# Tuning a minibinder against a CBM39 domain-containing protein

The target was a CBM39 domain-containing protein from Endopterygota, the insects with complete metamorphosis. Its binding site consisted of strands bearing aromatic, aliphatic and polar side chains, together with neighbouring loops.

Target sequence: MEAVLYLALTIVSSNLIFAQDYTVPEPTIEVFTPKGFQISIPHEEGINLFAFHGNINVPMEGLDAGQFSRDILKRRGDRWVFEDKRSKLKKGDVIYYWLFVIKDSLGYRYDDGVFIVEGNLINNCLSFI

Starting binder, 75 residues: QAPSNEEIIKDDDKLIEAAREGIPSKLLIYLESRSKNNPKAKKAFKALIEAIKEAKSYDSPEVIKAFKKLAKILN

Here is the predicted structure of the unmutated complex.
Amino acid sequence: MEAVLYLALTIVSSNLIFAQDYTVPEPTIEVFTPKGFQISIPHEEGINLFAFHGNINVPMEGLDAGQFSRDILKRRGDRWVFEDKRSKLKKGDVIYYWLFVIKDSLGYRYDDGVFIVEGNLINNCLSFI
Amino acid sequence: QAPSNEEIIKDDDKLIEAAREGIPSKLLIYLESRSKNNPKAKKAFKALIEAIKEAKSYDSPEVIKAFKKLAKILN
Repeated sequence: MEAVLYLALTIVSSNLIFAQDYTVPEPTIEVFTPKGFQISIPHEEGINLFAFHGNINVPMEGLDAGQFSRDILKRRGDRWVFEDKRSKLKKGDVIYYWLFVIKDSLGYRYDDGVFIVEGNLINNCLSFI
Repeated sequence: QAPSNEEIIKDDDKLIEAAREGIPSKLLIYLESRSKNNPKAKKAFKALIEAIKEAKSYDSPEVIKAFKKLAKILN
């Protein structure tokens, strides 16, 4: 008797969980010395595309491609990673950006991204991959 | 100078160039928006995303075929 009731309650709870929409999370942004930066989001089941569009010190205008524009079609471990190896960023520089993610064949955006470079730059080792 | 998304889907050569050169995220946003009120287009958009997932590339025969199929439905 109790097992049947627990099964029914479990099924209802599972259905409610599946109804929630995905939201593109705030990315992890890492700025390296002497140069380079990365922007990444965690992988979730069903994500198969991550795109970064950004400018340094120039606000984005609409869905502009930006100075930096790249679609990432292959996951790097448990994250989706954009990497630039050339830009020298300093404290007070601003990265303006927007993100695009395809999850379960639906498109999701993170709009109006703003990241202000702080004084805690990361030493550039050799493991940017 | 760059063609609009509307121009891209009307011309196979522009569609192939877009797949190779990398304005696909803006194109994918446009295609999803154009597809949401058309069940055949929604199915074709899902097939396009699956083709991209399988190929891990925009420039594969299967992805280009899926782009063309969706473009035909929308035109």

All structures and binding changes here came from computer predictions, and none was measured at the bench. Residues belong to the binder unless marked as the target's.

In the starting model, helix 3 placed S25, L28 and I29 against target F100. Helix 4 reached target N48, L73, I102 and S105, and the following loop set Y58 against target L49, D71 and L73. This binder was the first working design, and each round was built on and compared with the working design of the moment.

## Round 1: S25Y, K46L and Y58F

Under S25Y, K46L and Y58F, predicted affinity went down sharply. S25 had hydrogen-bonded to target H53 and D71, K46 had touched target S105, and Y58 had hydrogen-bonded to target D71. The variant could not be placed reliably. Crowding at 25 or losing the hydroxyl at 58 could have been responsible, but the mutations were not separated.

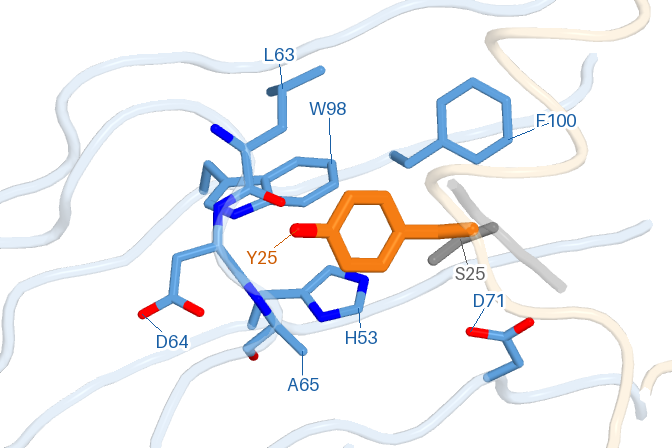
S25Y overlaid on the earlier pose, with the old side chain gray, the new one orange, and target residues including H53, D71 and F100 blue. Throughout, dashed lines are the polar contacts of just the one model drawn; some don't hold up in repeat predictions, and the text doesn't count them.

## Round 2: I29K

The I29K variant's computed affinity decreased greatly. I29, on helix 3, had nestled against target L63, W98 and F100, and lysine left no dependable binding arrangement. The likely problem was burying a charge in a hydrophobic patch.

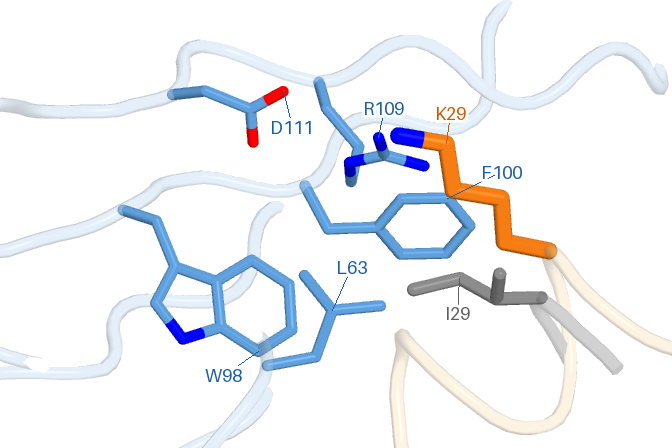
I29K overlaid on the earlier pose, near target L63, W98 and F100.

## Round 3: I52A

The I52A variant was predicted to bind far worse. I52, on helix 4, had rested on target L73, and with alanine the docking became uncertain. A methyl group was probably too short to preserve that hydrophobic contact.

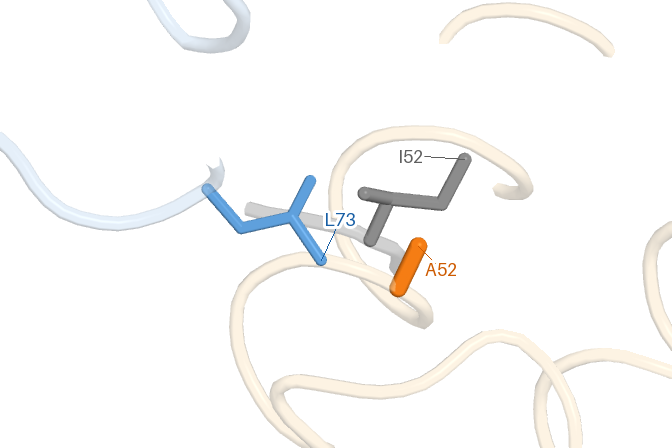
I52A beside target L73.

## Round 4: S57E

For S57E, modelled affinity improved. This loop position only grazed target L73 with either side chain, so the contacts did not explain the gain. S57E entered the working design.

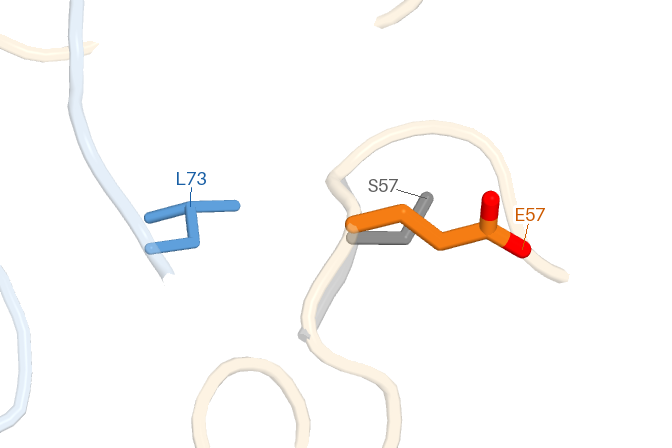
S57E beside target L73.

## Round 5: F45W

The F45W variant's predicted grip was tighter than before. On helix 4, phenylalanine had hardly reached target S105, whereas tryptophan lay against target I102 and hydrogen-bonded to the backbone of target S105. Its larger ring and NH donor plausibly suited a spot offering both a hydrophobic side chain and a backbone acceptor. K26 also gained contact with target L63, and F45W was kept.

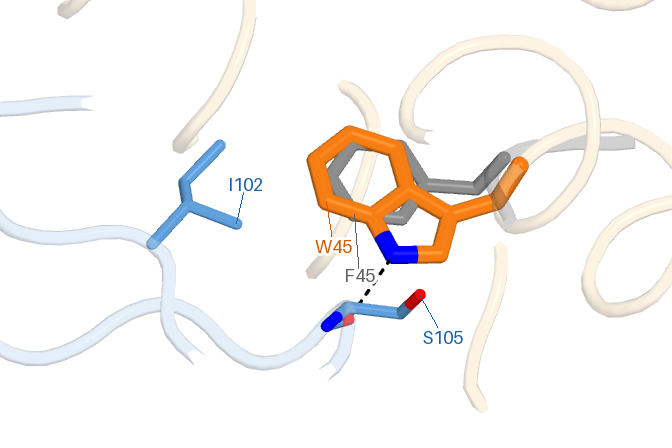
F45W with target I102 and S105.

## Round 6: I29V, K53L and K56Y

Under I29V, K53L and K56Y, computed affinity moved steeply downward. I29 had contacted target W98 and F100, K53 target N48, and K56 target K74. No convincing complex emerged afterward. Valine may have covered the aromatic patch less well, though either lysine replacement could also have contributed.

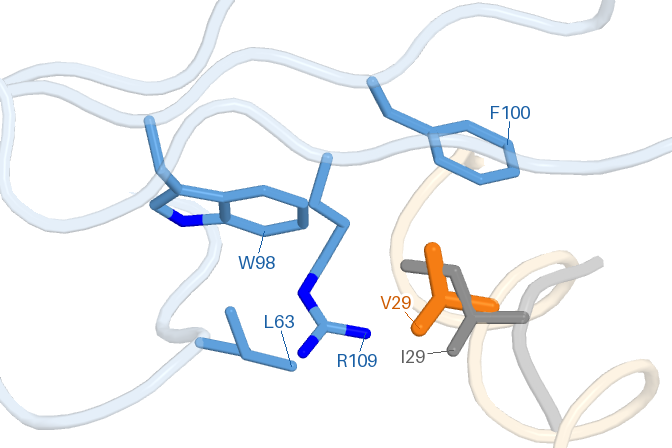
I29V with target L63, W98, F100 and R109.

## Round 7: K56G

With K56G, expected affinity held steady. The loop lysine had leaned on target K74, while glycine only brushed target L73 and K74, suggesting that the side chain contributed little. The working design stayed unchanged.

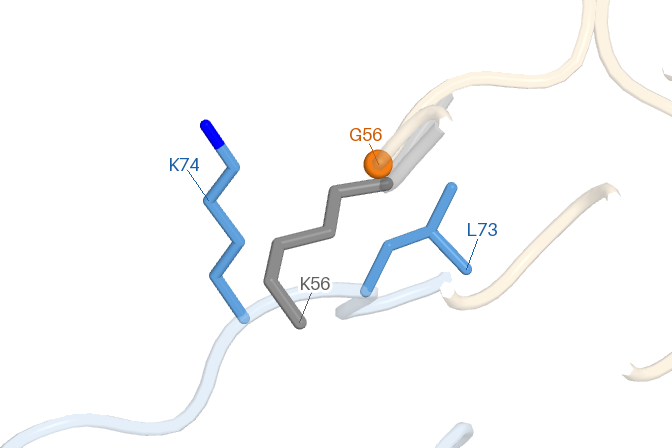
K56G near target L73 and K74.

## Round 8: I23E

The I23E variant's predicted affinity decreased sharply. I23, in the loop before helix 3, had skimmed target D71. Glutamate settled against target S69 and R70, while S25 lost contact with target F100. Repulsion from target D71 may have outweighed any attraction to the arginine.

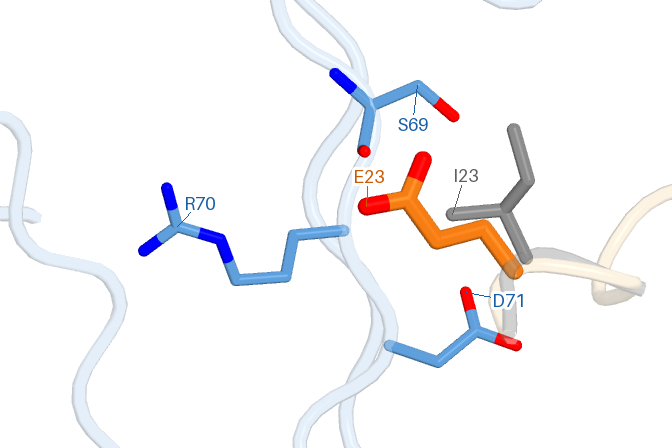
I23E with target S69, R70 and D71.

## Round 9: I23D

The I23D variant bound far worse in the prediction. Where isoleucine had lightly touched target D71, aspartate gave no trustworthy placement. This second acidic replacement supported the idea that negative charge was unwelcome there.

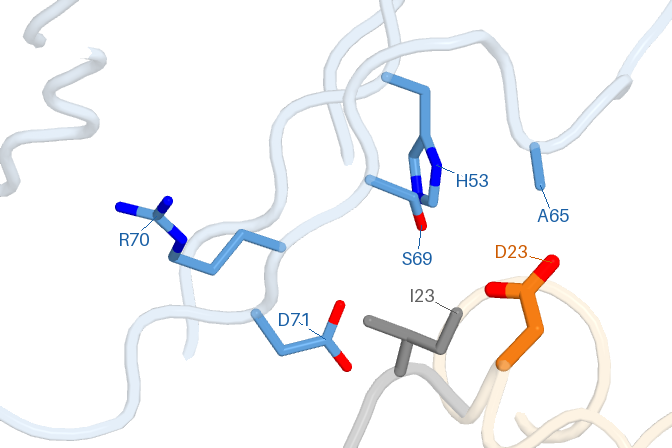
I23D with target residues including S69, R70 and D71.

## Round 10: P24L, K26R and K56G

For P24L, K26R and K56G together, computed affinity improved. P24 had made no consistent contact, but L24 formed a backbone hydrogen bond to target D71, perhaps because leucine has the backbone NH that proline lacks. On helix 3, R26 extended lysine's contact with target L63 to target A65 and W98, a reasonable setting for arginine's flat, charged end.

G56 gave up close contact with target K74. S25 and L28 also came away from target F100, and E32 from target L106. Since K56G alone had been neutral, the gain probably involved 24, 26 or both. All three mutations were carried forward.

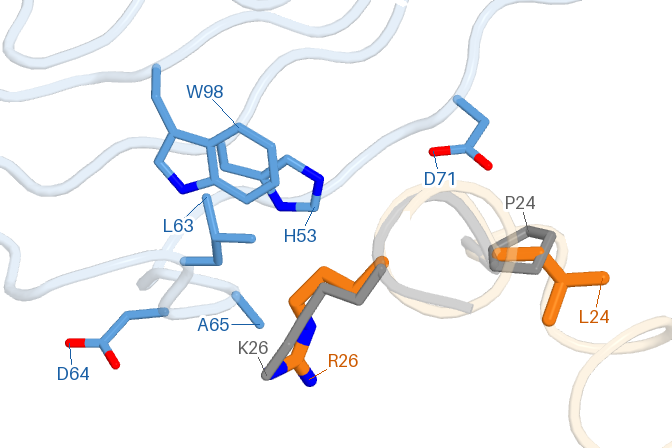
K26R and P24L with target residues including L63, A65, D71 and W98.

## Round 11: I23L

The I23L variant's modelled grip was looser than before. I23 by then rested on target S69, whereas L23 made a backbone hydrogen bond to target D71. G22 gained a backbone bond to target S69, and L24 pressed against target L49 and D71. However, Y58 lost contact with target L49, and both Y58 and S25 lost a hydrogen bond to target D71. The loop seemed to gain its contacts at Y58's expense.

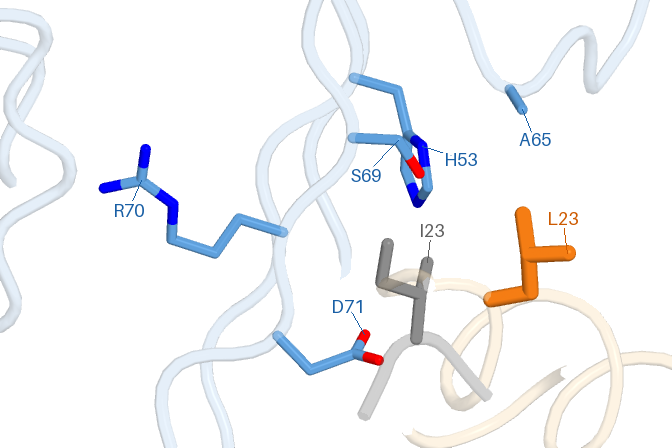
I23L with target residues including S69 and D71.

## Round 12: E32K, K46E and I49M

Under E32K, K46E and I49M, predicted affinity moved far downward. E32 had hydrogen-bonded to the backbone of target G107, K46 had grazed target S105, and I49 had sat against target I102 and S105. The new complex was too uncertain to interpret, and the two charge reversals could not be disentangled from the shape change at 49.

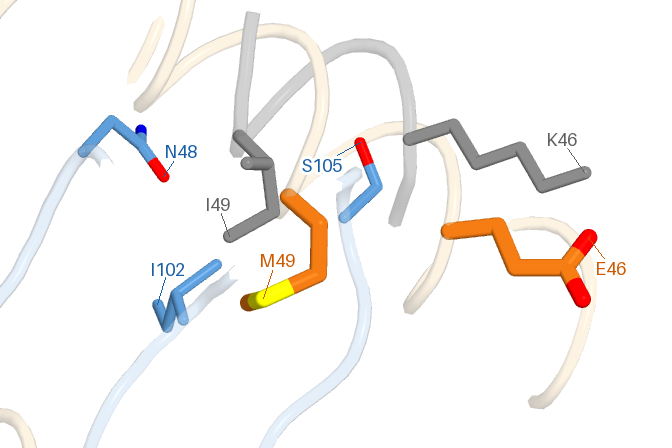
I49M and K46E with target N48, I102 and S105.

## Round 13: K14L, I23P and E57V

With K14L, I23P and E57V, computed affinity held steady. Position 14 stayed off the interface, P23 kept contact with target S69 and added target R70, and V57 skimmed target L73 as glutamate had. S25 traded a hydrogen bond to target D71 for contact with target F100. The changes were either mild or offsetting, and none was kept.

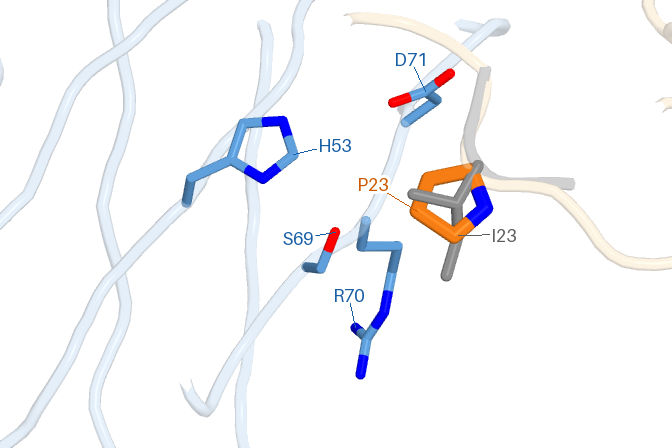
I23P with target H53, S69, R70 and D71.

## Round 14: I29R

The I29R variant's expected affinity decreased drastically. Isoleucine's fit against target L63, W98 and F100 gave way to an unresolved binding mode. As with lysine, a long, charged side chain appeared ill-suited to this patch.

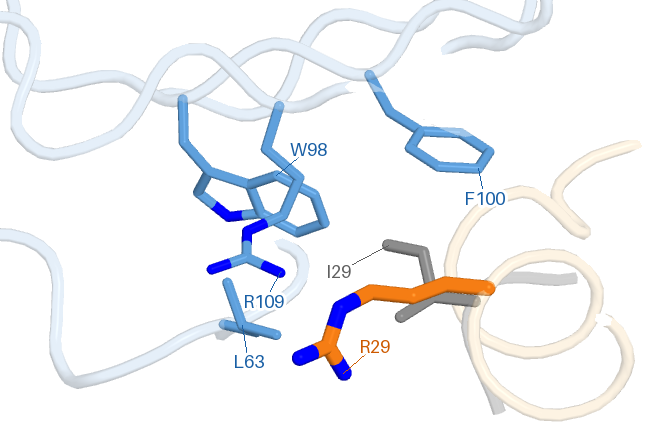
I29R with target L63, W98, F100 and R109.

## Round 15: K14L

The K14L variant was predicted to bind about as well. Neither residue at this helix 2 position made lasting contact with the target. S25 again swapped a hydrogen bond to target D71 for contact with target F100, apparently at little cost. K14L was not adopted.

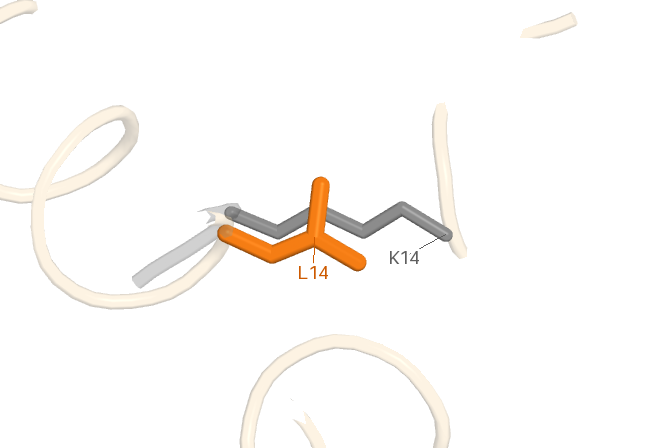
K14L, with no target residue close enough to draw.

## Round 16: R26Y

For R26Y, modelled affinity declined steeply. Tyrosine retained arginine's contacts with target L63, A65 and W98, added target D64, and hydrogen-bonded to the backbone of target L63, D64 and A65. S25 lost a hydrogen bond to target D71, but that had also happened in neutral rounds. The contacts therefore did not explain the drop.

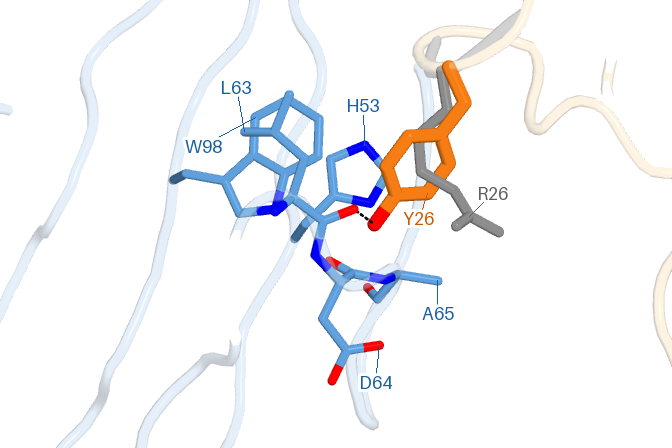
R26Y with target H53, L63, D64, A65 and W98.

## Round 17: I23V

The I23V variant's predicted grip was no tighter or looser than before. Valine kept the contact with target S69, and S25 made the same trade as in round 15. Sharing isoleucine's branching near the backbone may have let valine substitute better than leucine did. The working design retained I23.

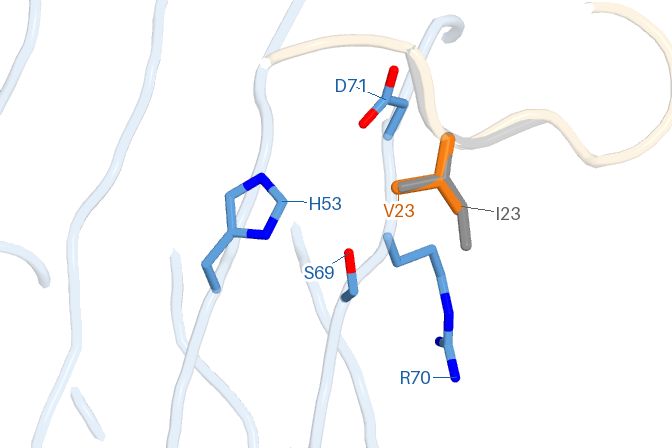
I23V with target H53, S69, R70 and D71.

## Round 18: L24Y, K46R and K53E

Under L24Y, K46R and K53E, computed affinity moved sharply downward. Y24 preserved the backbone bond to target D71, R46 still grazed target S105, and E53 still touched target N48. These unchanged contacts offered no explanation, although charge reversal at 53 and bulk at 24 were possible causes.

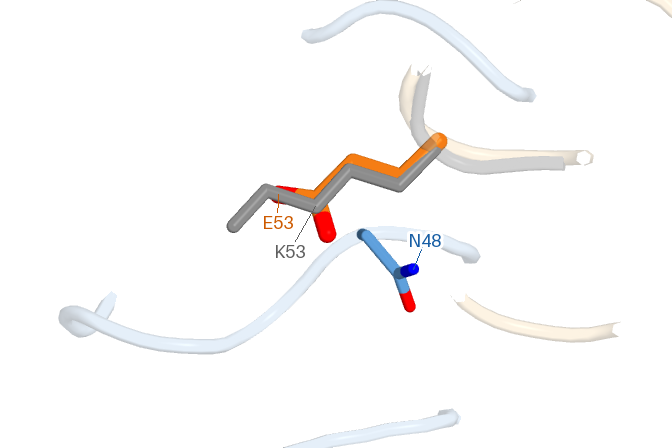
K53E beside target N48.

## What the predictions favored

The best design carried P24L, K26R, F45W, K56G and S57E. It was predicted to bind far better than the start, with a confidently modelled interface.

Final binder: QAPSNEEIIKDDDKLIEAAREGILSRLLIYLESRSKNNPKAKKAWKALIEAIKEAGEYDSPEVIKAFKKLAKILN

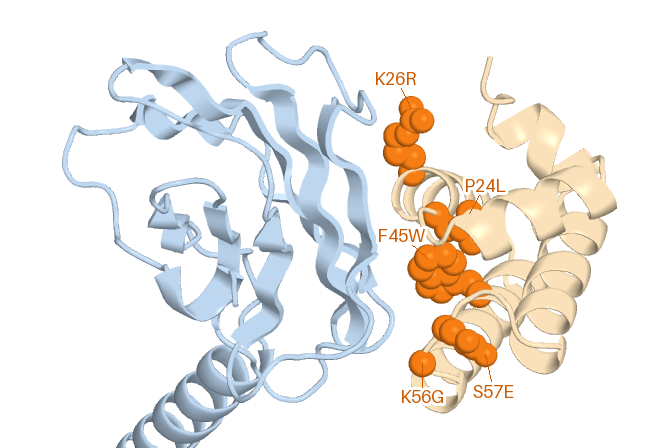
The final complex, with the target pale blue, the binder pale orange, and side chains that differ from the start as orange spheres.

The predictions favored hydrophobic anchors: isoleucine at 29 against target L63, W98 and F100, isoleucine at 52 against target L73, and tryptophan at 45 to reach target I102 and the backbone of target S105. Arginine suited 26, and leucine at 24 offered its backbone to target D71, though those two arrived together. S25, E32, I49, K53 and Y58 completed the interface. They were changed only in combinations, all unfavorable, so retaining them was the cautious choice.

Position 23 accepted isoleucine, valine or, in one combination, proline, while 14 and 56 tolerated the replacements tried. The predictions disfavored positive charge at 29, alanine at 52, acids or leucine at 23, and tyrosine at 26, even where a replacement added contacts.